Designing a minibinder against a phage tail terminator protein

The target, a phage tail terminator protein from Enterobacteriaceae: MNYFYLAPLIRKRLVEKVPELINVYGAAEFSRLETFDPVTPCAFIIYNGDVTPSSMQNTGGVLRLTQSVTQRWLVVICVNYSDPMGLDDEMLTEGGSLLSDVINAVSGWSPDEKGASPLHRSNQNLPPDYGDGLGFFPVIFETQIPRKLGAKYAG

The starting binder, 75 residues long: HPRIVEVRPLQSRPAPFGFLVVEITTEDGRRASVLFHVEDGRVVIASAEDEDGDTDFDLDAVEAAIAAFLRRLAQ

The predicted pose of the binder on its target:
């Protein structure tokens, strides 16, 4: 199973539920922003790390074979702005509306009924970022995916 | 997975939110673009992809190579 299998699922969800986004890109396009000119309004879906439990939890001395891993997924809304020295009211209105639509589409959504838990907003926040006539409005989602522990014994 | 023998910057300035991009080279000559950021002193890999779109890299080794590269720059 691909550790990043949620990327295409999140992309599909945004394409279906937030049609105002002209494109939904990934980490490859984001890594090339110096030379890539995105078609706005758009989103970027970027893996943003994971957290494993700091200790194993036992049930009456029986070790469970499965442990949840929390993955963080960054969704970045990207819109044009016309005033590089300040915040454009139109940009904030468009970015804010798209951000609300993304949050509504993804929060509580179960991408994989047998695998990942419903996504929820992370307590981790990033401020907006600006450059080259673009505004970037981030939101981080978290989900738990099952990860087997006690790797199969190789004999 | 072959060892990583070189790490070099691929961009002139950081991407939004502190993301950075480097090129890694394995000892068998594969080159990959790596998108990452640093969180709490740790390298977090967001993607590693060669020019053909192949993502089959040892991400722990990639993380270690980038961390070593960053320590060298801090010297």
């Amino acid at each position: 199973m691909n550790y990043f299998y949620l990327a295409p699922l999140i992309r599909k969800r945004l394409v279906e539920k937030v049609p105002e986004l002209i494109n939904v890109y990934g980490a490859a396009e984001f890594s090339r922003l110096e030379t890539f000119d995105p078609v706005t309004p758009c989103a970027f879906i970027i893996y943003n790390g994971d957290v494993t439990p700091s200790s194993m939890q036992n049930t009456g001395g029986v070790l469970r074979l499965t442990q949840s891993v929390t993955q963080r997924w960054l969704v970045v809304i990207c819109v044009n702005y016309s005033d590089p020295m300040g915040l454009d009211d139109e940009m904030l209105t468009e970015g804010g509306s798209l951000l609300s639509d993304v949050i509504n589409a993804v929060s509580g959504w179960s991408p994989d009924e047998k695998g990942a838990s419903p996504l929820h907003r992370s307590n981790q926040n990033l401020p907006p970022d600006y450059g080259d006539g673009l505004g970037f409005f981030p939101v981080i989602f978290e989900t738990q995916i099952p990860r087997k522990l006690g790797a199969k014994y190789a004999g | 997975h072959p060892r990583i023998v070189e790490v070099r910057p691929l961009q002139s300035r950081p991407a939004p939110f502190g993301f950075l991009v480097v090129e890694i080279t394995t000892e068998d000559g594969r080159r990959a673009s790596v998108l990452f950021h640093v969180e709490d002193g740790r390298v977090v890999i967001a993607s590693a992809e060669d020019e053909d779109g192949d993502t089959d890299f040892d991400l722990d080794a990639v993380e270690a190579a980038i961390a070593a590269f960053l320590r060298r720059l801090a010297q």

The site on the target spans a helix bearing Phe30 and Ser31, a largely nonpolar patch including Leu74, Val76, Phe136 and Pro138, and polar residues such as Glu34, Asn48, Arg72 and Asp129. The binder meets it mainly with a loop and neighboring strands. Every structure and binding outcome here is computed, not measured. Each round alters the binder's parent sequence, meaning the best design so far.

The binder's loop residue Phe17 rests against target Val76, Leu126, Asp129, Phe136 and Pro138, with a backbone hydrogen bond to Asp129. What is proline in place of Phe17 likely to do to binding?

Result: Likely diminish it greatly. No reliable bound structure emerges. Proline probably cannot fill the nonpolar patch, and it constrains the backbone.

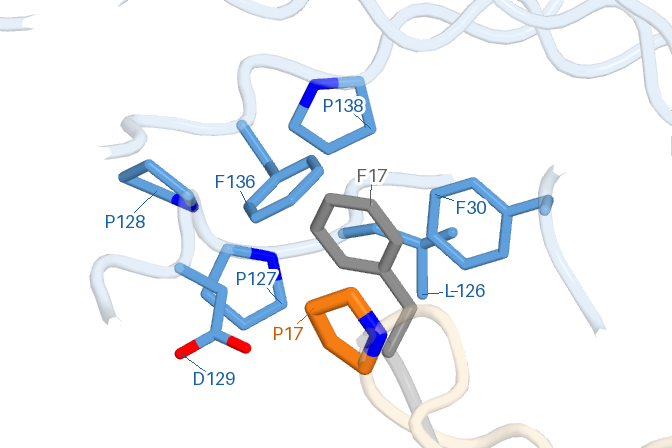
Proline in place of Phe17 near target Leu126, Asp129 and Phe136, with the old side chain gray, the new one orange and target residues blue. The close-ups each come from a single predicted structure, whose polar contacts are dashed; the discussion ignores those that don't recur across predictions.

Arg13, in the same loop, bonds with target Glu34 and Asp132, while strand residue Ala46 grazes target Ala27, Ile46 and Tyr47. Do lysine in place of Arg13, methionine in place of Phe17 and glycine in place of Ala46 together reduce binding?

Result: No, predicted binding holds. Lysine keeps the salt bridge to target Asp132, glycine remains marginal, and methionine lies against target Phe30, Val76, Phe136 and Pro138. A long nonpolar chain apparently can substitute for the ring, at least in this combination.

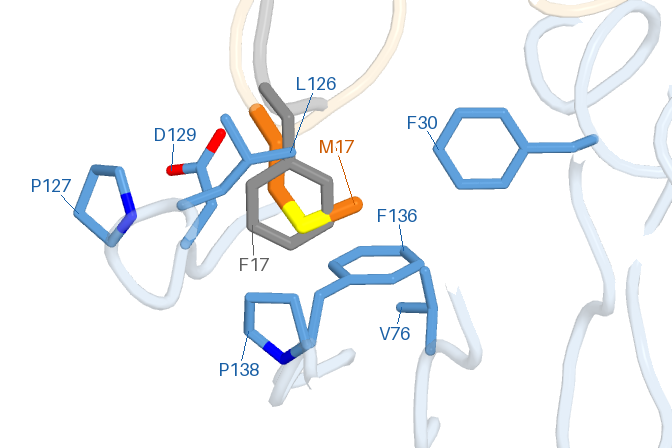
Methionine in place of Phe17, beside target Phe30, Val76 and Phe136.

With Phe17 still covering the nonpolar patch in the parent sequence, is valine in place of Phe17 an improvement?

Result: No, it is predicted to be a large step backward, with no dependable docking. Valine is nonpolar but probably too short to reach across the patch.

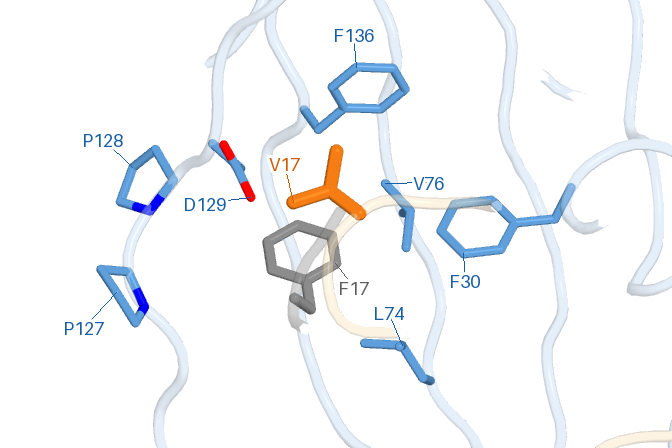
Valine in place of Phe17, overlaid on the parent's pose near target Val76 and Phe136.

The binder's loop residue Ala15 only brushes target Phe30. What is valine in place of Ala15 likely to do?

Result: Likely nothing. Valine sits more firmly on the target's ring, but binder Arg13 and Phe17 lose backbone hydrogen bonds, perhaps offsetting the gain.

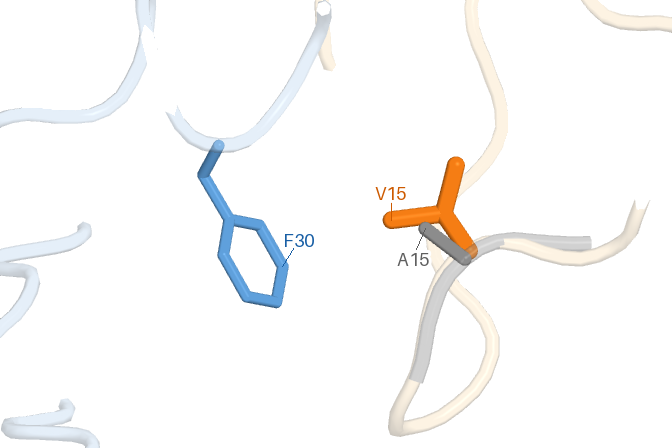
Valine in place of Ala15, next to target Phe30.

His37, on a binder strand, hydrogen-bonds to target Asn48. Does phenylalanine in place of His37 reduce binding?

Result: No, it increases predicted binding and joins the parent sequence. Phenylalanine lies against target Asn48, suggesting that a broad nonpolar ring serves better here than the hydrogen bond. Binder Ile45 and Glu63 also gain contacts with target Tyr153, and Glu63 pairs with target Lys152, although Phe17 loses its backbone bond.

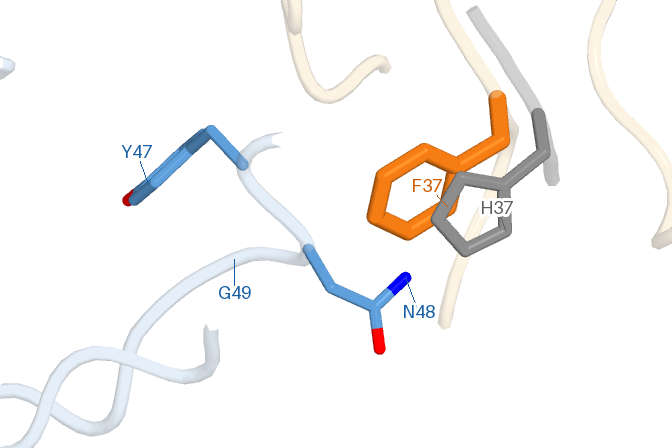
Phenylalanine in place of His37, beside target Tyr47, Asn48 and Gly49.

Ser33, on the same strand, has no lasting contact with the target. Is aspartate in place of Ser33 an improvement?

Result: No, it is predicted to be on par and is not kept. Aspartate forms a salt bridge with target Arg32, but such pairs often gain little because both charges are already well served by water.

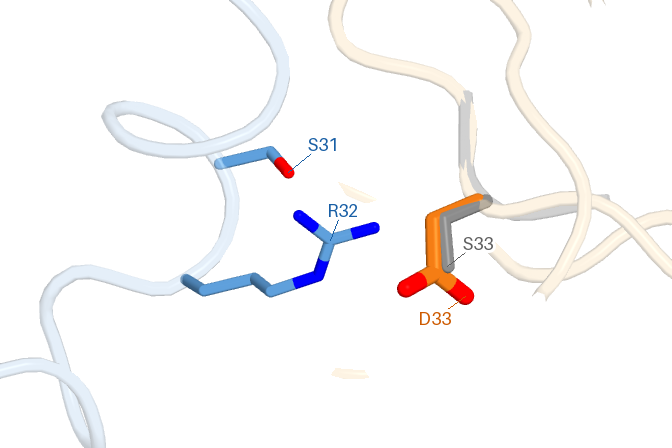
Aspartate in place of Ser33, near target Ser31 and Arg32.

The binder's strand residue Val21 leans on target Ser31. What is asparagine in place of Val21 likely to do?

Result: Likely diminish binding. Asparagine hydrogen-bonds to the backbone of target Ser31, which may not repay the cost of partly burying a polar amide.

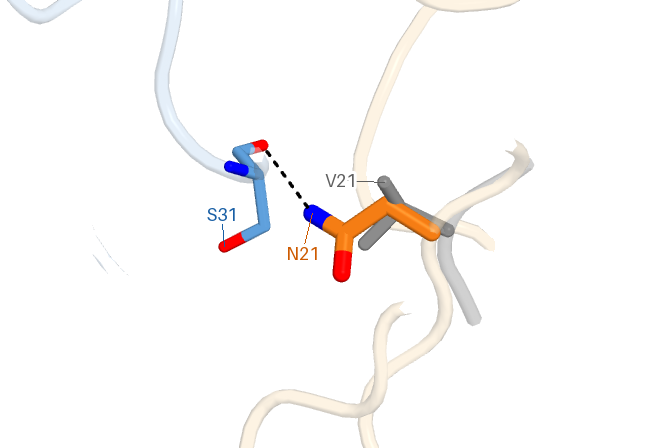
Asparagine in place of Val21, next to target Ser31.

Phe17 touches the target's acidic Asp129 as well as the nonpolar patch. Does lysine in place of Phe17 reduce binding?

Result: Yes, the predicted loss is severe, and no convincing complex forms. Lysine has length, but its charge is probably unwelcome among nonpolar side chains, even with an aspartate nearby.

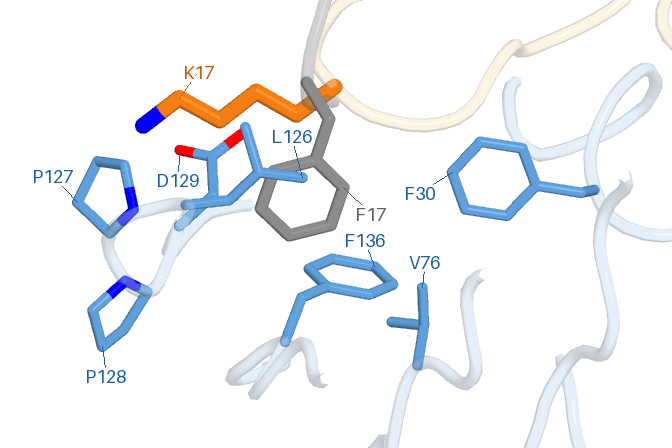
Lysine in place of Phe17, overlaid on the parent's pose near target Val76, Asp129 and Phe136.

Leu35, on a binder strand, nestles against Ala27, Phe30 and Ser31 of the target helix. Is alanine in place of Leu35 an improvement?

Result: No, predicted binding falls a long way. Alanine only skims target Ala27 and Ser31 and misses Phe30, probably leaving a gap. Several contacts elsewhere also disappear.

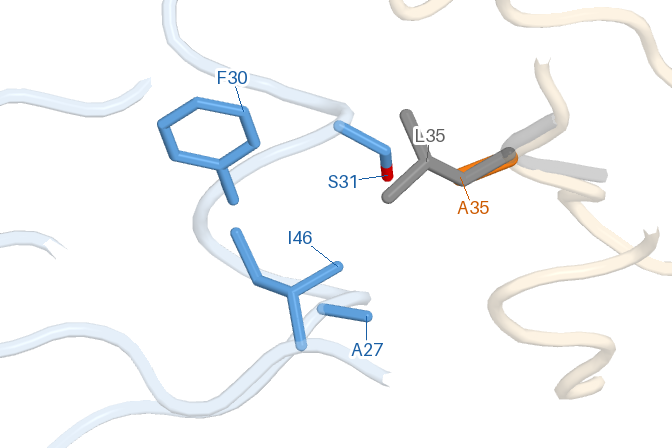
Alanine in place of Leu35, facing target Ala27, Phe30 and Ser31.

On the binder's strands, Val21 touches target Ser31, Ser33 has no steady partner, and Ala46 grazes target Ala27, Ile46 and Tyr47. What are alanine in place of Val21, aspartate in place of Ser33 and serine in place of Ala46 likely to do together?

Result: Likely enhance binding, and all three enter the parent sequence. Alanine still touches target Ser31, aspartate pairs with target Arg32, and serine hydrogen-bonds to the backbone of target Tyr47. Binder Gln11 and Ala15 also gain contacts. Aspartate alone made no difference earlier, and no single replacement can take the credit.

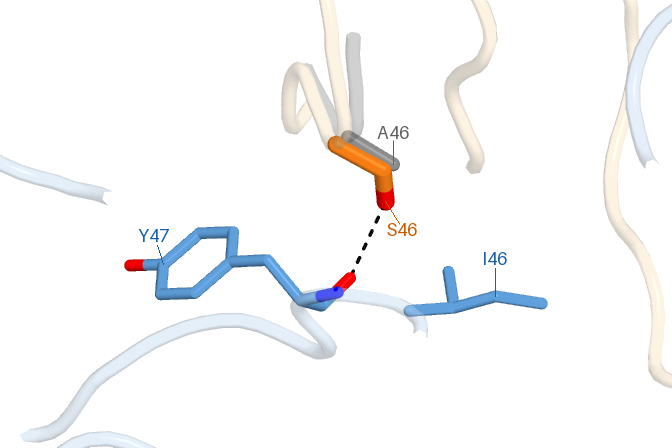
Serine in place of Ala46, beside target Ile46 and Tyr47.

The binder's Phe37 lies against target Asn48. Does methionine in place of Phe37 reduce binding?

Result: Yes, it reduces predicted binding. Methionine hardly reaches target Asn48, suggesting that a flexible chain is a poor substitute for the flat ring.

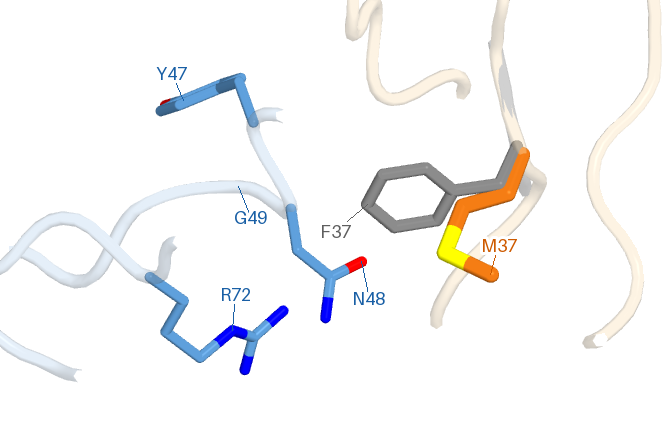
Methionine in place of Phe37, near target Asn48 and Arg72.

Leu35 now contacts target Ile46 along with Ala27, Phe30 and Ser31. Is isoleucine in place of Leu35 an improvement?

Result: No, it is a predicted step backward. Isoleucine keeps target Ala27 and Ser31 but loses Phe30 and Ile46. Though equal to leucine in size, it branches closer to the backbone, which probably shortens its reach.

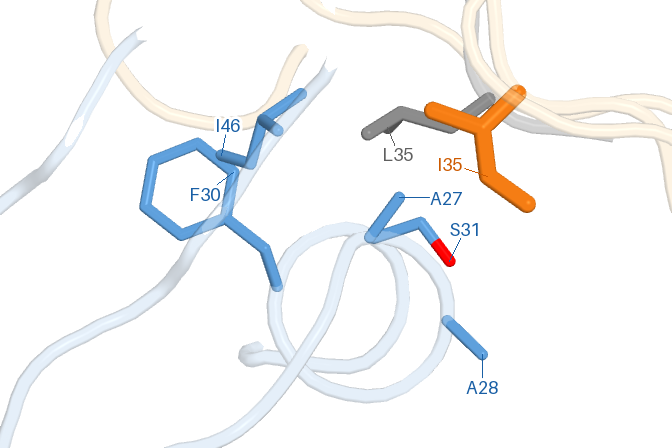
Isoleucine in place of Leu35, facing target Ala27, Phe30 and Ile46.

Phe17 still spans target Val76, Leu126, Asp129, Phe136 and Pro138. What is tryptophan in place of Phe17 likely to do?

Result: Likely nothing, so phenylalanine stays. Tryptophan retains those contacts, adds target Phe30 and Leu74, and hydrogen-bonds to the backbone of target Pro127. The patch evidently has room, but the contacts do not explain why there is no gain.

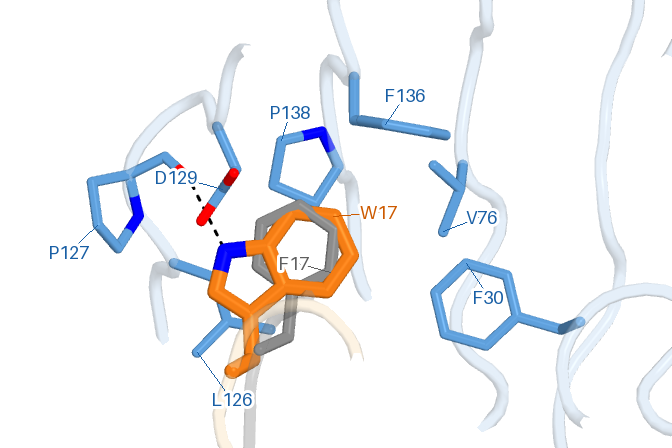
Tryptophan in place of Phe17, among target Phe30, Pro127 and Phe136.

The binder's loop residue Ser12 hydrogen-bonds to target Glu34, while its strand residues Asp33 and Glu39 pair with target Arg32 and Arg72, respectively. Do alanine in place of Ser12, glutamate in place of Asp33 and lysine in place of Glu39 together reduce binding?

Result: Yes, predicted binding drops sharply. Glutamate preserves the salt bridge to target Arg32, but alanine keeps only the backbone bond to Glu34, and lysine puts positive charge beside Arg72. Repulsion and the lost bonds are plausible causes, though this round cannot separate them.

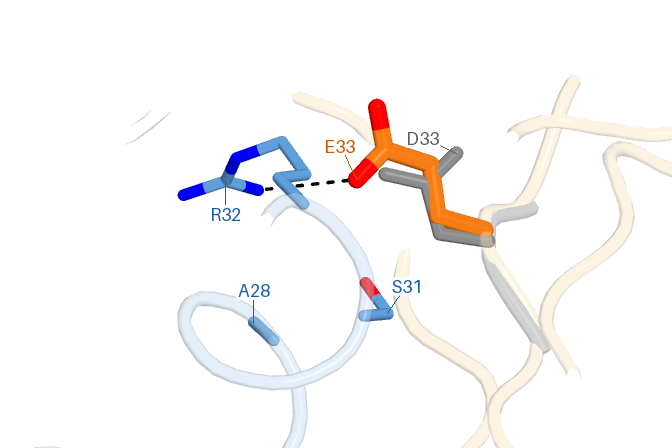
Glutamate in place of Asp33, near target Ser31 and Arg32.

With the ring of Phe37 resting on target Asn48, is leucine in place of Phe37 an improvement?

Result: No, predicted binding weakens. Like methionine, leucine makes only glancing contact with target Asn48, so nonpolar character without the ring seems insufficient.

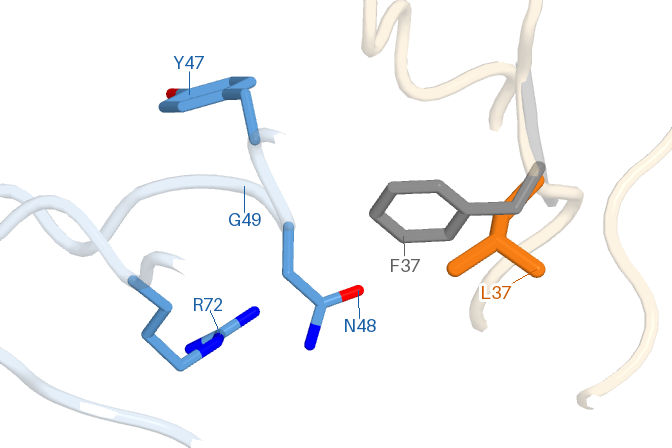
Leucine in place of Phe37, near target Tyr47 and Asn48.

The binder's loop residue Pro16 tucks against target Phe30, Leu33, Asp129 and Phe136. What is lysine in place of Pro16 likely to do?

Result: Likely diminish binding. Lysine gains a salt bridge to target Asp129 and keeps Phe136, but gives up Phe30 and Leu33. Proline's compact fit, and perhaps its stiffening of the loop, seem worth more.

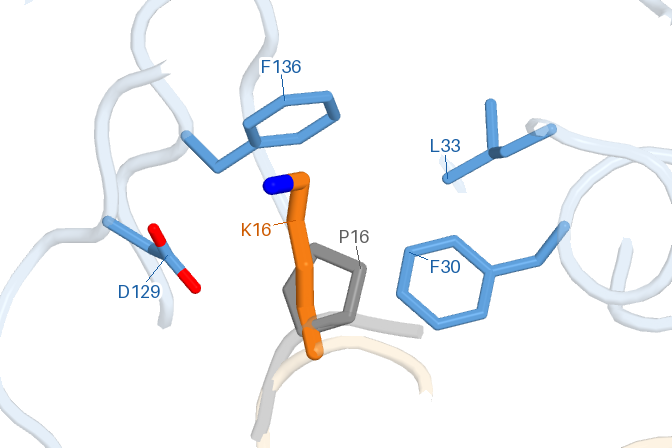
Lysine in place of Pro16, among target Phe30, Leu33, Asp129 and Phe136.

In that loop, Ser12 bonds to target Glu34, Pro16 sits by target Phe30 and Leu33, and Phe19 covers target Phe30, Ile46 and Leu74. Do arginine in place of Ser12, glycine in place of Pro16 and tyrosine in place of Phe19 together reduce binding?

Result: Yes, the predicted reduction is large. Tyrosine keeps the ring's contacts and adds hydrogen bonds to target Asn48 and the Tyr47 backbone. However, arginine holds target Glu34 only through the backbone, and glycine scarcely meets the target. A looser loop may be responsible, but the individual effects are unknown.

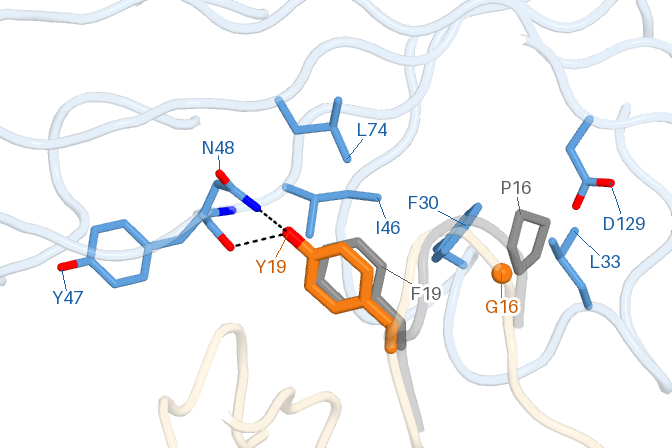
Tyrosine in place of Phe19 and glycine in place of Pro16, near target Phe30, Tyr47 and Asn48.

Pro16 and Phe17 share the target's nonpolar patch, while Asp60, in the binder's helix, lightly touches target Lys152 and Tyr153. Is the variant with methionine in place of Pro16, lysine in place of Phe17 and valine in place of Asp60 an improvement?

Result: No, it is predicted to be far weaker. Methionine finds target Phe30, Leu126 and Pro138, but lysine only brushes Asp129 and valine has no stable partner. Lysine is the likeliest cause, given its earlier effect alone.

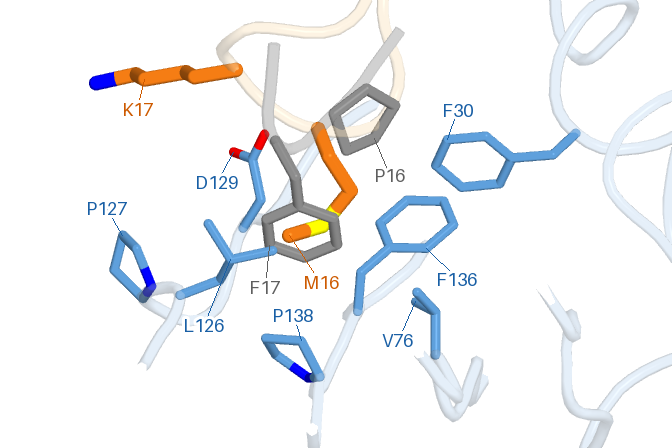
Methionine in place of Pro16 and lysine in place of Phe17, near target Phe30, Asp129 and Phe136.

The best design overall carries Ala21, Asp33, Phe37 and Ser46. It has a confidently modelled interface and is predicted to bind far better than the starting binder.

Its sequence: HPRIVEVRPLQSRPAPFGFLAVEITTEDGRRADVLFFVEDGRVVISSAEDEDGDTDFDLDAVEAAIAAFLRRLAQ

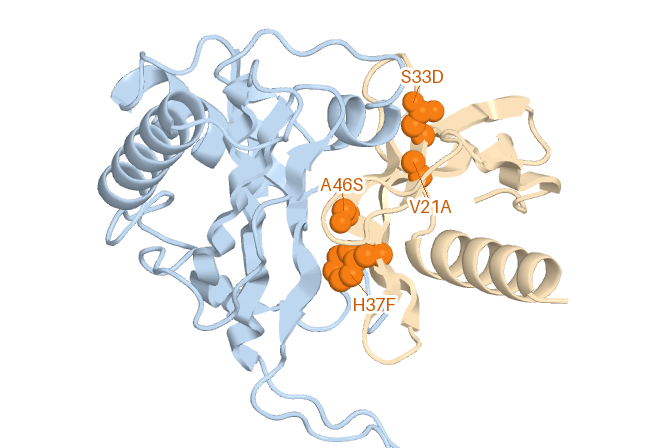
The final complex, with the target pale blue, the binder pale orange and the replaced side chains as orange spheres.

What does this target want from a binder? The predictions favor a nonpolar center with well-fitted shapes. Binder position 17 needs a large, uncharged side chain: phenylalanine or tryptophan, or possibly methionine, but not proline, valine or lysine. Beside it, Pro16 and Phe19 cover target Phe30, though Phe19 is never varied alone. Position 35 favors leucine over alanine or isoleucine, and position 37 favors phenylalanine over histidine, methionine or leucine. Position 21 appears to suit a small nonpolar residue better than asparagine.

Around that center, the favored design keeps binder Ser12 and Arg13 bonded to target Glu34 and Asp132, acids at 33 and 39 facing target Arg32 and Arg72, and Ser46 at the backbone of target Tyr47, although none of these is shown to help on its own. The predictions argue against trading close nonpolar packing for a salt bridge and, more tentatively, against putting positive charge near target Arg72.